# Fitting a minibinder to a Brassica glutathione transferase

This site on a glutathione transferase from Brassica posed a problem of mixed chemistry. Nonpolar and aromatic side chains lay among charged ones, spread over helices, a strand and several loops. A binder had to cover the greasy surface without taking water away from polar groups and leaving them unpaired.

Target sequence: MQPFGQVPVFLDGHLKLIESGAISLYIETVHRSRGTKLLNHKNYKKMGTETMWMYIESFEFDPPASILVWEQTIKPMKGLKADYKVVNETETKLGKVLDVYEERLKNSRFLASNRFTLADLFHLPNIEYLMNTTTKRLFETRPNVHRWVAKITARPAWKKACDAKAWYDKKKN

Starting minibinder, 63 residues: MPEIIITVGDSPNAFLTVIASLSEKYNVELKPKGNALHVYISDDPDDPDKPTKLVMEPILEEE

Backbone model:
Amino acid sequence: MQPFGQVPVFLDGHLKLIESGAISLYIETVHRSRGTKLLNHKNYKKMGTETMWMYIESFEFDPPASILVWEQTIKPMKGLKADYKVVNETETKLGKVLDVYEERLKNSRFLASNRFTLADLFHLPNIEYLMNTTTKRLFETRPNVHRWVAKITARPAWKKACDAKAWYDKKKN
Amino acid sequence: MPEIIITVGDSPNAFLTVIASLSEKYNVELKPKGNALHVYISDDPDDPDKPTKLVMEPILEEE
Repeated sequence: MQPFGQVPVFLDGHLKLIESGAISLYIETVHRSRGTKLLNHKNYKKMGTETMWMYIESFEFDPPASILVWEQTIKPMKGLKADYKVVNETETKLGKVLDVYEERLKNSRFLASNRFTLADLFHLPNIEYLMNTTTKRLFETRPNVHRWVAKITARPAWKKACDAKAWYDKKKN
Repeated sequence: MPEIIITVGDSPNAFLTVIASLSEKYNVELKPKGNALHVYISDDPDDPDKPTKLVMEPILEEE
């Protein structure tokens, strides 16, 4: 998408990666012995479930979430007005995704498992933006989704990422 | 330690995801230096001065 420019390029010796999901999976895999384990490398059925929820984020959550971030966060930063017909229609789509999440989270501590994984982590950027918009009501009115959002956004690693972004935004201005 | 270089375009979601992923694995320190944000990774409390340096620079493009 042109307004967001290029994805980051990750270099590790001769390896060049793009796509944040691929980069994050590489980081988890190479450094799997330390820190938070973000993917189950030992139980392949659990890894399968975790990978499935990572793809659900990319193909079901991210498209409507990204449109809402564009209309309600990025457009206003560029001096443009949100198209509230698009916002309302897209909130209906996101609400249906969150209904699936609400049901899943009744029986699962995190989206894909009983511990935080890449499947949860991938939601964080869009959720952070949307919680500063009126769309936050979609998360707050679903009790298990609300609890999940509170848990994942409170992680110290996420605060570090937000601090880096705040510095970047300040330099642009 | 190898130097991991992450360029930052105008894709803040991707940048946020990568930094969060690194921060879940390592003790990440964020230090502004000149015109770039240096991200230092240290997981040795006895040698905190041996970080993997990440350089984040904006890419100037017209939309």

The structures were computed, and every effect on binding was a prediction from a model's assessment of the interface, not a measurement. At each step, a script made an edit to the template, meaning the best design so far. Only a predicted improvement replaced the template.

## Step 1: p.Asp10Asn

In the prediction, p.Asp10Asn looked like a wash. Asp10, in a binder loop, had rested against target Phe4, whereas the neutral amide hydrogen-bonded to target Gln6. Binder Asp43 also lost its salt bridge to target Arg34. These changes may have balanced out, and aspartate stayed.

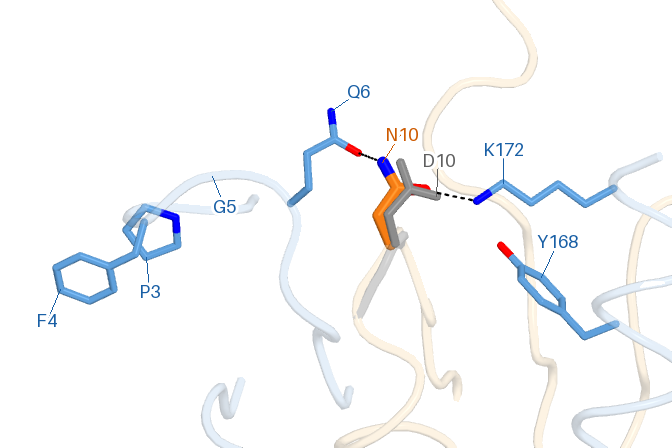
The p.Asp10Asn edit, with the old side chain in gray, the new in orange, and target residues including Phe4 and Gln6 in blue. Each close-up shows one of several predicted models, with close polar atoms joined by dashes; the discussion ignores those that don't recur across predictions.

## Step 2: p.Ala36Leu

With p.Ala36Leu, the complex was expected to form about as readily as before. Ala36, in the binder's third strand, only grazed target Trp167, and leucine did no more. The extra carbons apparently found little to cover, and the edit was dropped.

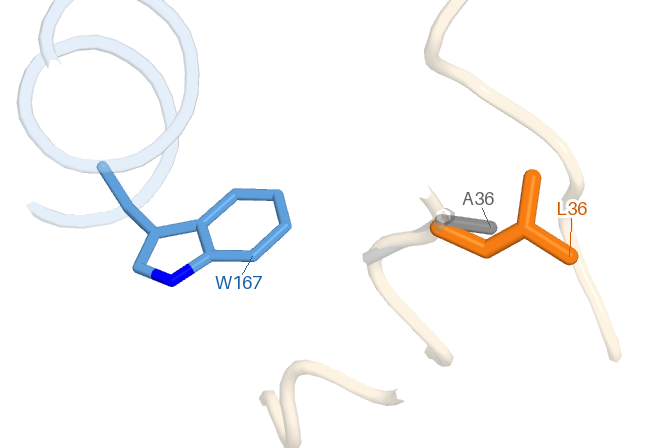
The p.Ala36Leu edit beside target Trp167.

## Step 3: p.Leu30Ala

Per the model, p.Leu30Ala probably did not alter affinity. Shortening this second-strand side chain removed most of its contact with target Ala164, while binder Ile59 gained contact with target Val9. Either the leucine contributed little or the new contact compensated. The template was unchanged.

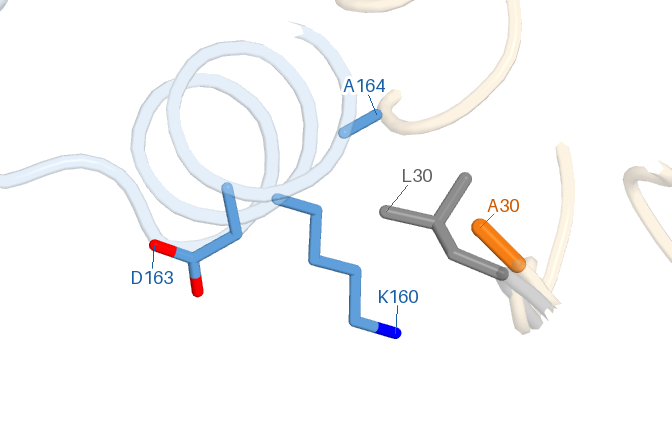
The p.Leu30Ala edit with target Lys160, Asp163 and Ala164.

## Step 4: p.Ala36Pro

The modelled p.Ala36Pro mutant looked no better or worse, and was set aside. Alanine's faint touch on target Trp167 gave way to no lasting contact. Together with the leucine result, this suggested that binder position 36 mattered little to the interface.

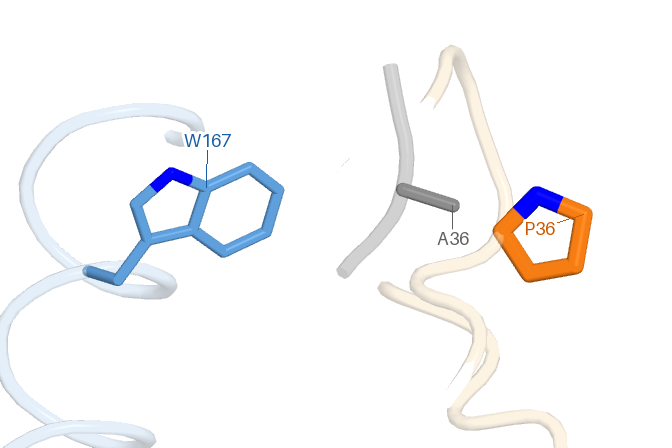
The p.Ala36Pro edit with target Trp167.

## Step 5: p.Glu24Tyr

After p.Glu24Tyr, the complex was predicted to form far less readily. Glu24, in the binder helix, had made a salt bridge with target Arg155, hydrogen-bonded to target Thr36, and lain against target Leu38, Phe116 and Ala157. The tyrosine variant could not be placed reliably, so its contacts were unknown. A bulky, neutral ring plausibly suited neither the space nor the nearby positive charge. Glutamate stayed.

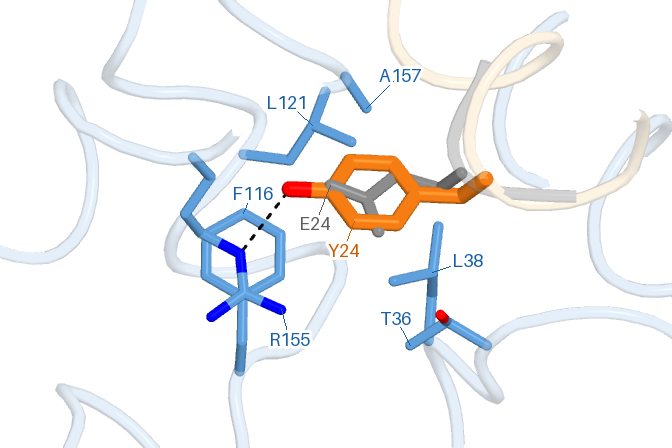
The p.Glu24Tyr edit among target Thr36, Leu38, Phe116 and Arg155.

## Step 6: p.Glu24Arg

By the model's estimate, p.Glu24Arg lowered affinity sharply, and it was discarded. Again, no trustworthy arrangement emerged to compare with glutamate's contacts. Reversing the charge would have replaced attraction to target Arg155 with repulsion, a likely contributor to the loss.

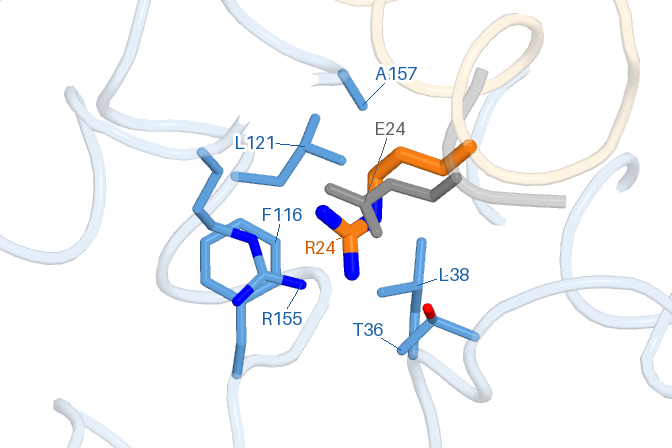
The p.Glu24Arg edit among target Thr36, Phe116, Arg155 and Ala157.

## Step 7: p.Glu61Pro

The p.Glu61Pro mutant looked level with the template in the prediction. Glu61, in the binder's tail, had only brushed target Gln6, and proline made no consistent contact. There seemed to be little to lose here, and the template stood.

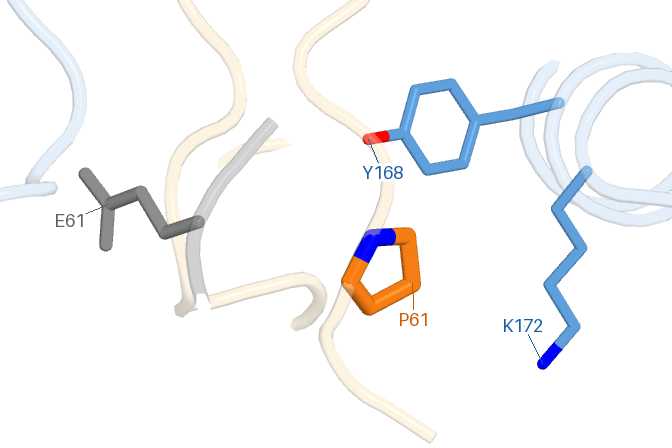
The p.Glu61Pro edit with target Tyr168 and Lys172, the old binder overlaid on the new pose.

## Step 8: p.Ser23Ala

With p.Ser23Ala, the complex was expected to form more readily. Both side chains sat against target Ala157 and Lys160 from the binder helix. Elsewhere, target Tyr168 gained a backbone hydrogen bond from binder Asp10 and contact with binder Pro12 and Phe15. Some contacts lapsed, including the backbone hydrogen bond from binder Val28 to target Lys160.

Burying a hydroxyl without a partner is costly, so its removal may have helped. The edit entered the template.

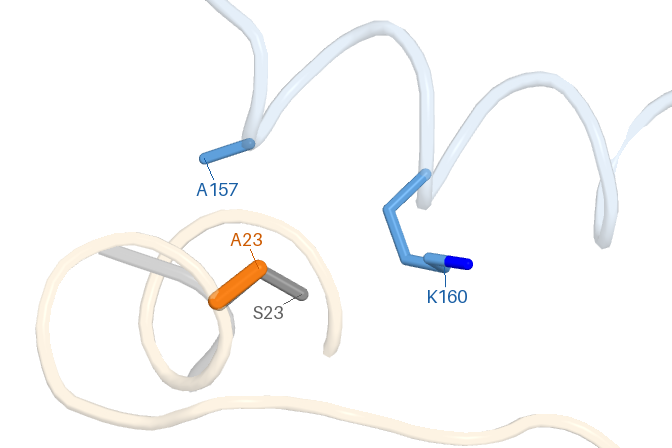
The p.Ser23Ala edit beside target Ala157 and Lys160.

## Step 9: p.Val55Pro

Per the model, p.Val55Pro probably weakened binding greatly. Neither residue kept contact with the target from this fourth-strand position, yet the binder's newly gained contacts with target Tyr168 disappeared. Proline lacks a backbone amide hydrogen and often disrupts sheets, so the damage may have travelled through the binder's fold. Valine was retained.

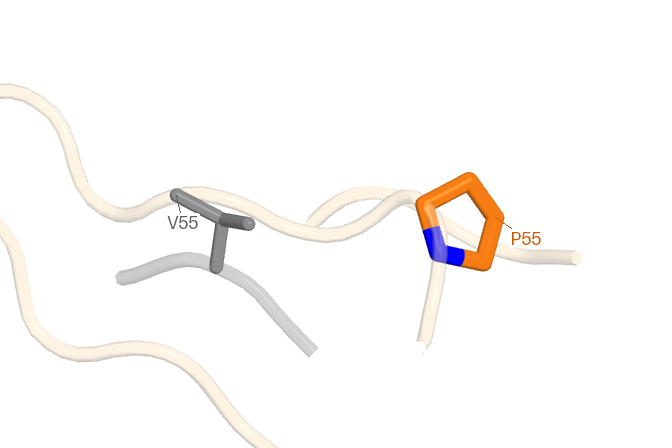
The p.Val55Pro edit, with the old binder overlaid on the new pose and no target residue near enough to draw.

## Step 10: p.Pro58Phe

In the model, p.Pro58Phe looked like an improvement. Pro58, also in the binder's fourth strand, had touched target Trp167, while phenylalanine reached both that residue and target Tyr168. Binder Ser42 gained a backbone hydrogen bond to target Arg34, although binder Glu3 came near the similarly charged target Asp12.

An aromatic ring plausibly suited this aromatic patch, and removing proline may also have eased the strand. The edit was carried forward alongside p.Ser23Ala.

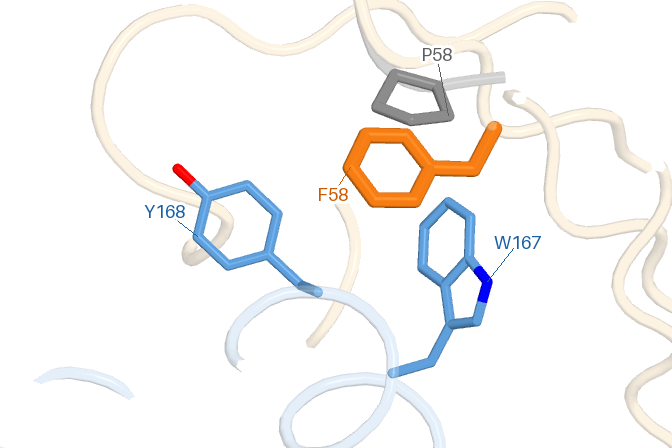
The p.Pro58Phe edit with target Trp167 and Tyr168, the old binder overlaid on the new pose.

## Step 11: p.Phe58Glu

After p.Phe58Glu, the complex was predicted to form less readily. Glutamate still met target Tyr168 but no longer covered target Trp167, and a salt bridge between binder Asp10 and target Lys78 was lost. A carboxylate was probably a poorer match for these rings, and phenylalanine stayed.

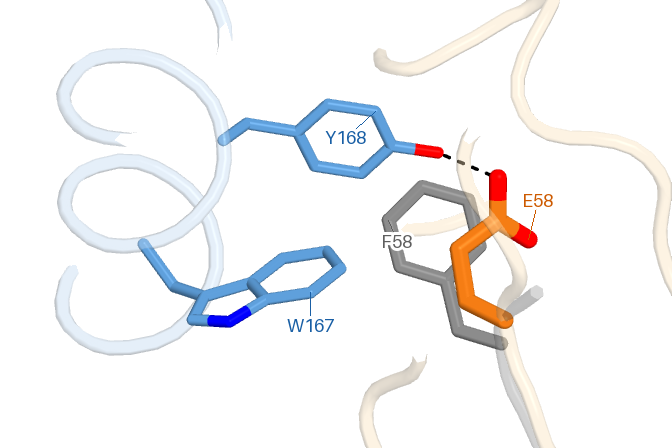
The p.Phe58Glu edit beside target Trp167 and Tyr168.

## Step 12: p.Gly9Lys

The model indicated that p.Gly9Lys lowered affinity. Gly9, in the loop before the binder helix, had skimmed target Gln6, Tyr168 and Lys172. Lysine found no stable partner, and binder Pro12 came away from target Tyr168. The loop may have needed backbone angles that glycine adopts most easily. The edit was rejected.

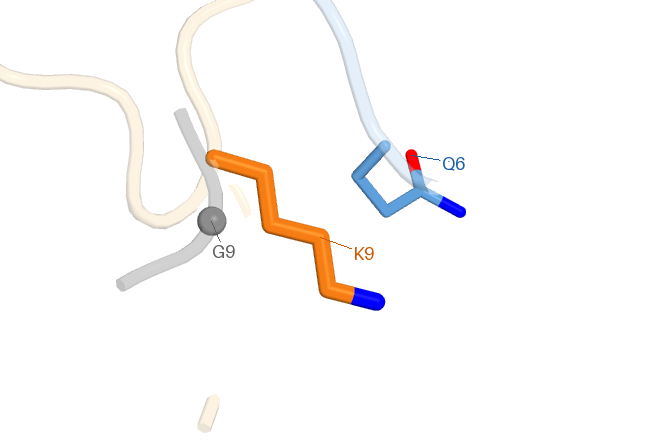
The p.Gly9Lys edit with target Gln6.

## Step 13: p.Val28Ala

The modelled p.Val28Ala mutant looked like a large setback and was dropped. Val28, in the binder's second strand, had leaned on target Lys160, whereas alanine offered it only a backbone hydrogen bond. Binder Ile6 also lost contact with target Pro8. The local change seemed small for such an effect, so valine's branched side chain may also have supported the binder's sheet.

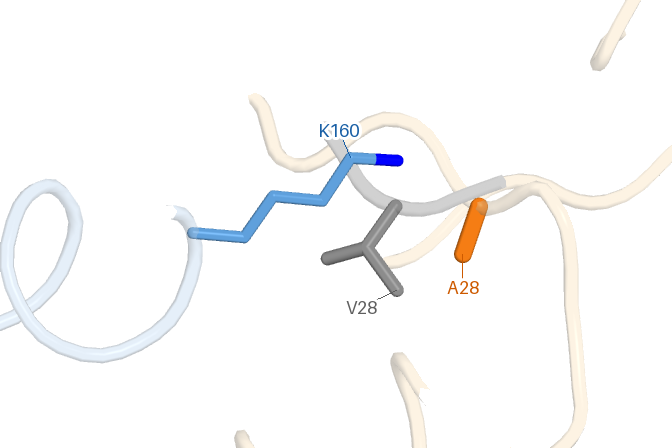
The p.Val28Ala edit beside target Lys160.

## Step 14: p.Ala20Phe

With p.Ala20Phe, the complex was expected to form less readily. Ala20, in the binder helix, had nestled against target Leu121 and Trp158. Phenylalanine additionally reached target Phe116, Leu124 and Ala157, but binder Ser42 and Asp43 lost their polar links to target Arg34. The ring may have crowded a space that alanine already fitted, so touching more residues brought no benefit. Alanine stayed.

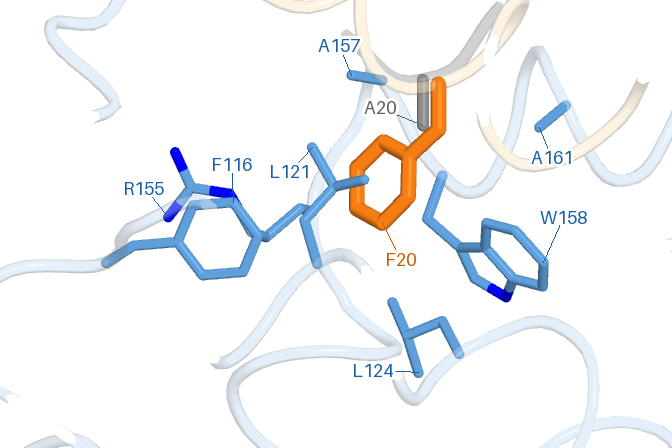
The p.Ala20Phe edit among target Phe116, Leu121, Leu124, Ala157 and Trp158.

## Step 15: p.Glu24Ile

Per the model, p.Glu24Ile probably reduced affinity. Isoleucine kept contact with target Thr36, Leu38 and Ala157, but lost the hydrogen bonds to Thr36, the contact with Phe116 and the salt bridge to Arg155. Taken with tyrosine and arginine, it suggested that this site favored glutamate's combination of charge and shape. The template kept Glu24.

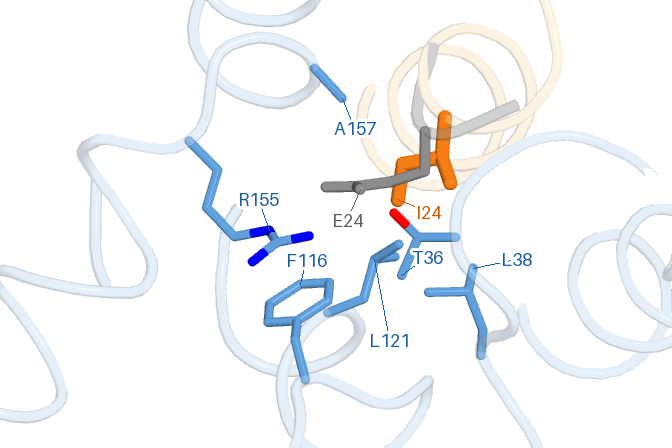
The p.Glu24Ile edit among target Thr36, Leu38, Arg155 and Ala157.

## Step 16: p.Asn13Ser

In the prediction, p.Asn13Ser looked like an even trade and was not kept. Serine, early in the binder helix, preserved asparagine's contact with target Pro125 but not its hydrogen bond to target Asn126. That bond may have been dispensable, or offset by a new salt bridge between binder Asp10 and target Lys172.

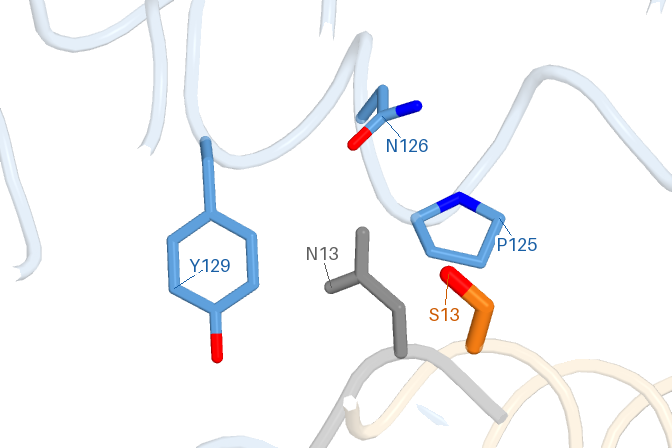
The p.Asn13Ser edit with target Pro125, Asn126 and Tyr129.

## Step 17: p.Val28Thr

After p.Val28Thr, the complex was predicted to form about as readily. Threonine maintained valine's packing against target Lys160 and added a backbone hydrogen bond to it. Unlike alanine, threonine shares valine's branching at the beta carbon, which pointed to shape as the requirement. Binder Phe58 left target Trp167 and Tyr168 at no net cost, so those contacts might not fully explain its earlier benefit. Valine remained.

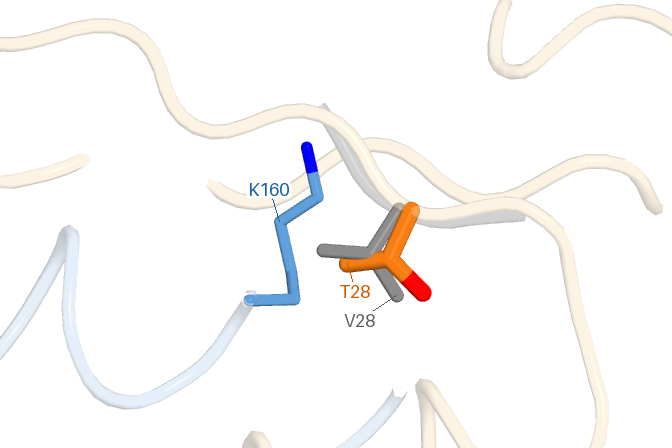
The p.Val28Thr edit beside target Lys160.

## Step 18: p.Ala23Gly

By the model's estimate, p.Ala23Gly left affinity about unchanged. Alanine had rested on target Ala157 and Lys160, while glycine scarcely reached Ala157. Since the methyl group appeared dispensable, the earlier gain over serine more likely came from removing the hydroxyl. The template kept alanine.

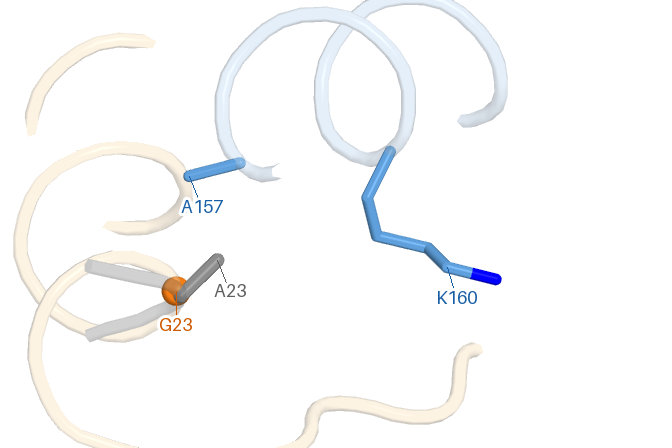
The p.Ala23Gly edit with target Ala157 and Lys160.

## Step 19: p.Val8Leu

The modelled p.Val8Leu mutant looked like an advance. Both side chains met target Tyr168 from the binder's first strand, but neighboring contacts changed. Binder Ile5 gained a backbone-to-backbone hydrogen bond with target Leu11, while binder Ile4 and Ile6 gained contact with target Asp12 and Phe10, respectively. Losses included the hydrogen bond from binder Asn13 to target Asn126.

Leucine's longer reach may have let the binder strand pair more closely with the target strand while still touching the tyrosine. The edit was kept.

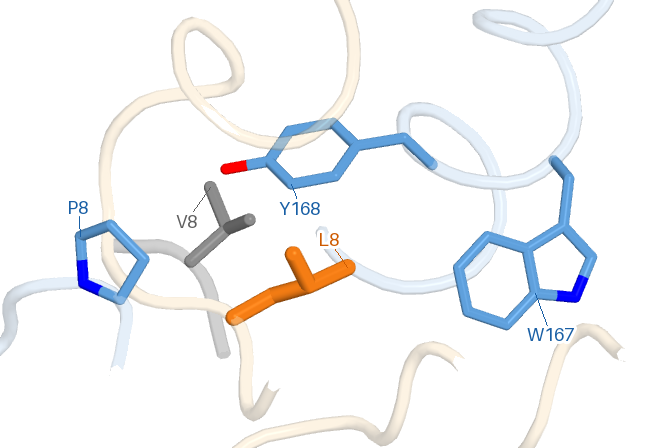
The p.Val8Leu edit with target Pro8, Trp167 and Tyr168.

## The design with p.Val8Leu, p.Ser23Ala and p.Pro58Phe

The best design combined these three edits. It was predicted to bind far better than the starting design, and its interface was modelled with confidence.

Final sequence: MPEIIITLGDSPNAFLTVIASLAEKYNVELKPKGNALHVYISDDPDDPDKPTKLVMEFILEEE

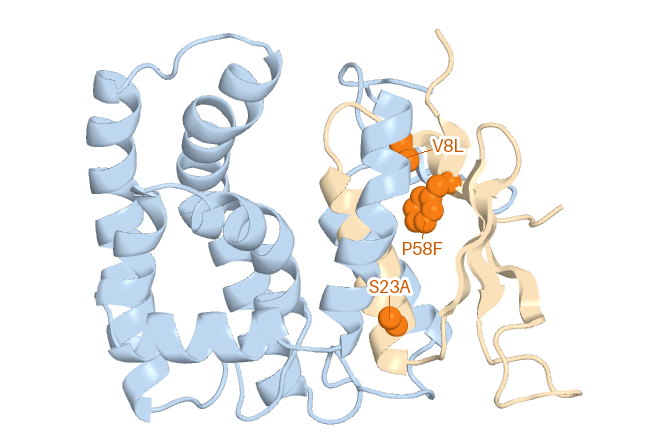
The whole final complex, with the target in pale blue, the binder in pale orange, and the side chains changed from the start as orange spheres.

## What the predictions favored against this target

The binder helix carried much of the modelled interface. Its Leu16, Ile19 and Ala20 covered a patch including target Leu121, Pro125, Trp158 and Ala161. The predictions favored a small side chain at binder position 20, and a small one without a hydroxyl at 23. At 24 they favored glutamate, paired with target Arg155 and Thr36, over every replacement tried. Binder Lys25 formed a salt bridge with target Glu28, though it was never varied.

Outside the helix, the predictions favored leucine at binder position 8 against target Tyr168, with the first strand bonded to the backbone of target Val9 and Leu11. They also favored glycine at binder position 9, a beta-branched residue at 28 against target Lys160, and phenylalanine at 58 beside target Trp167. Binder positions 10, 13, 30, 36 and 61 tolerated the edits tried.

The binder changes to avoid, by these predictions, were replacing Glu24, adding bulk at 20, shrinking 28 to alanine, and placing lysine at 9, glutamate at 58 or proline at 55.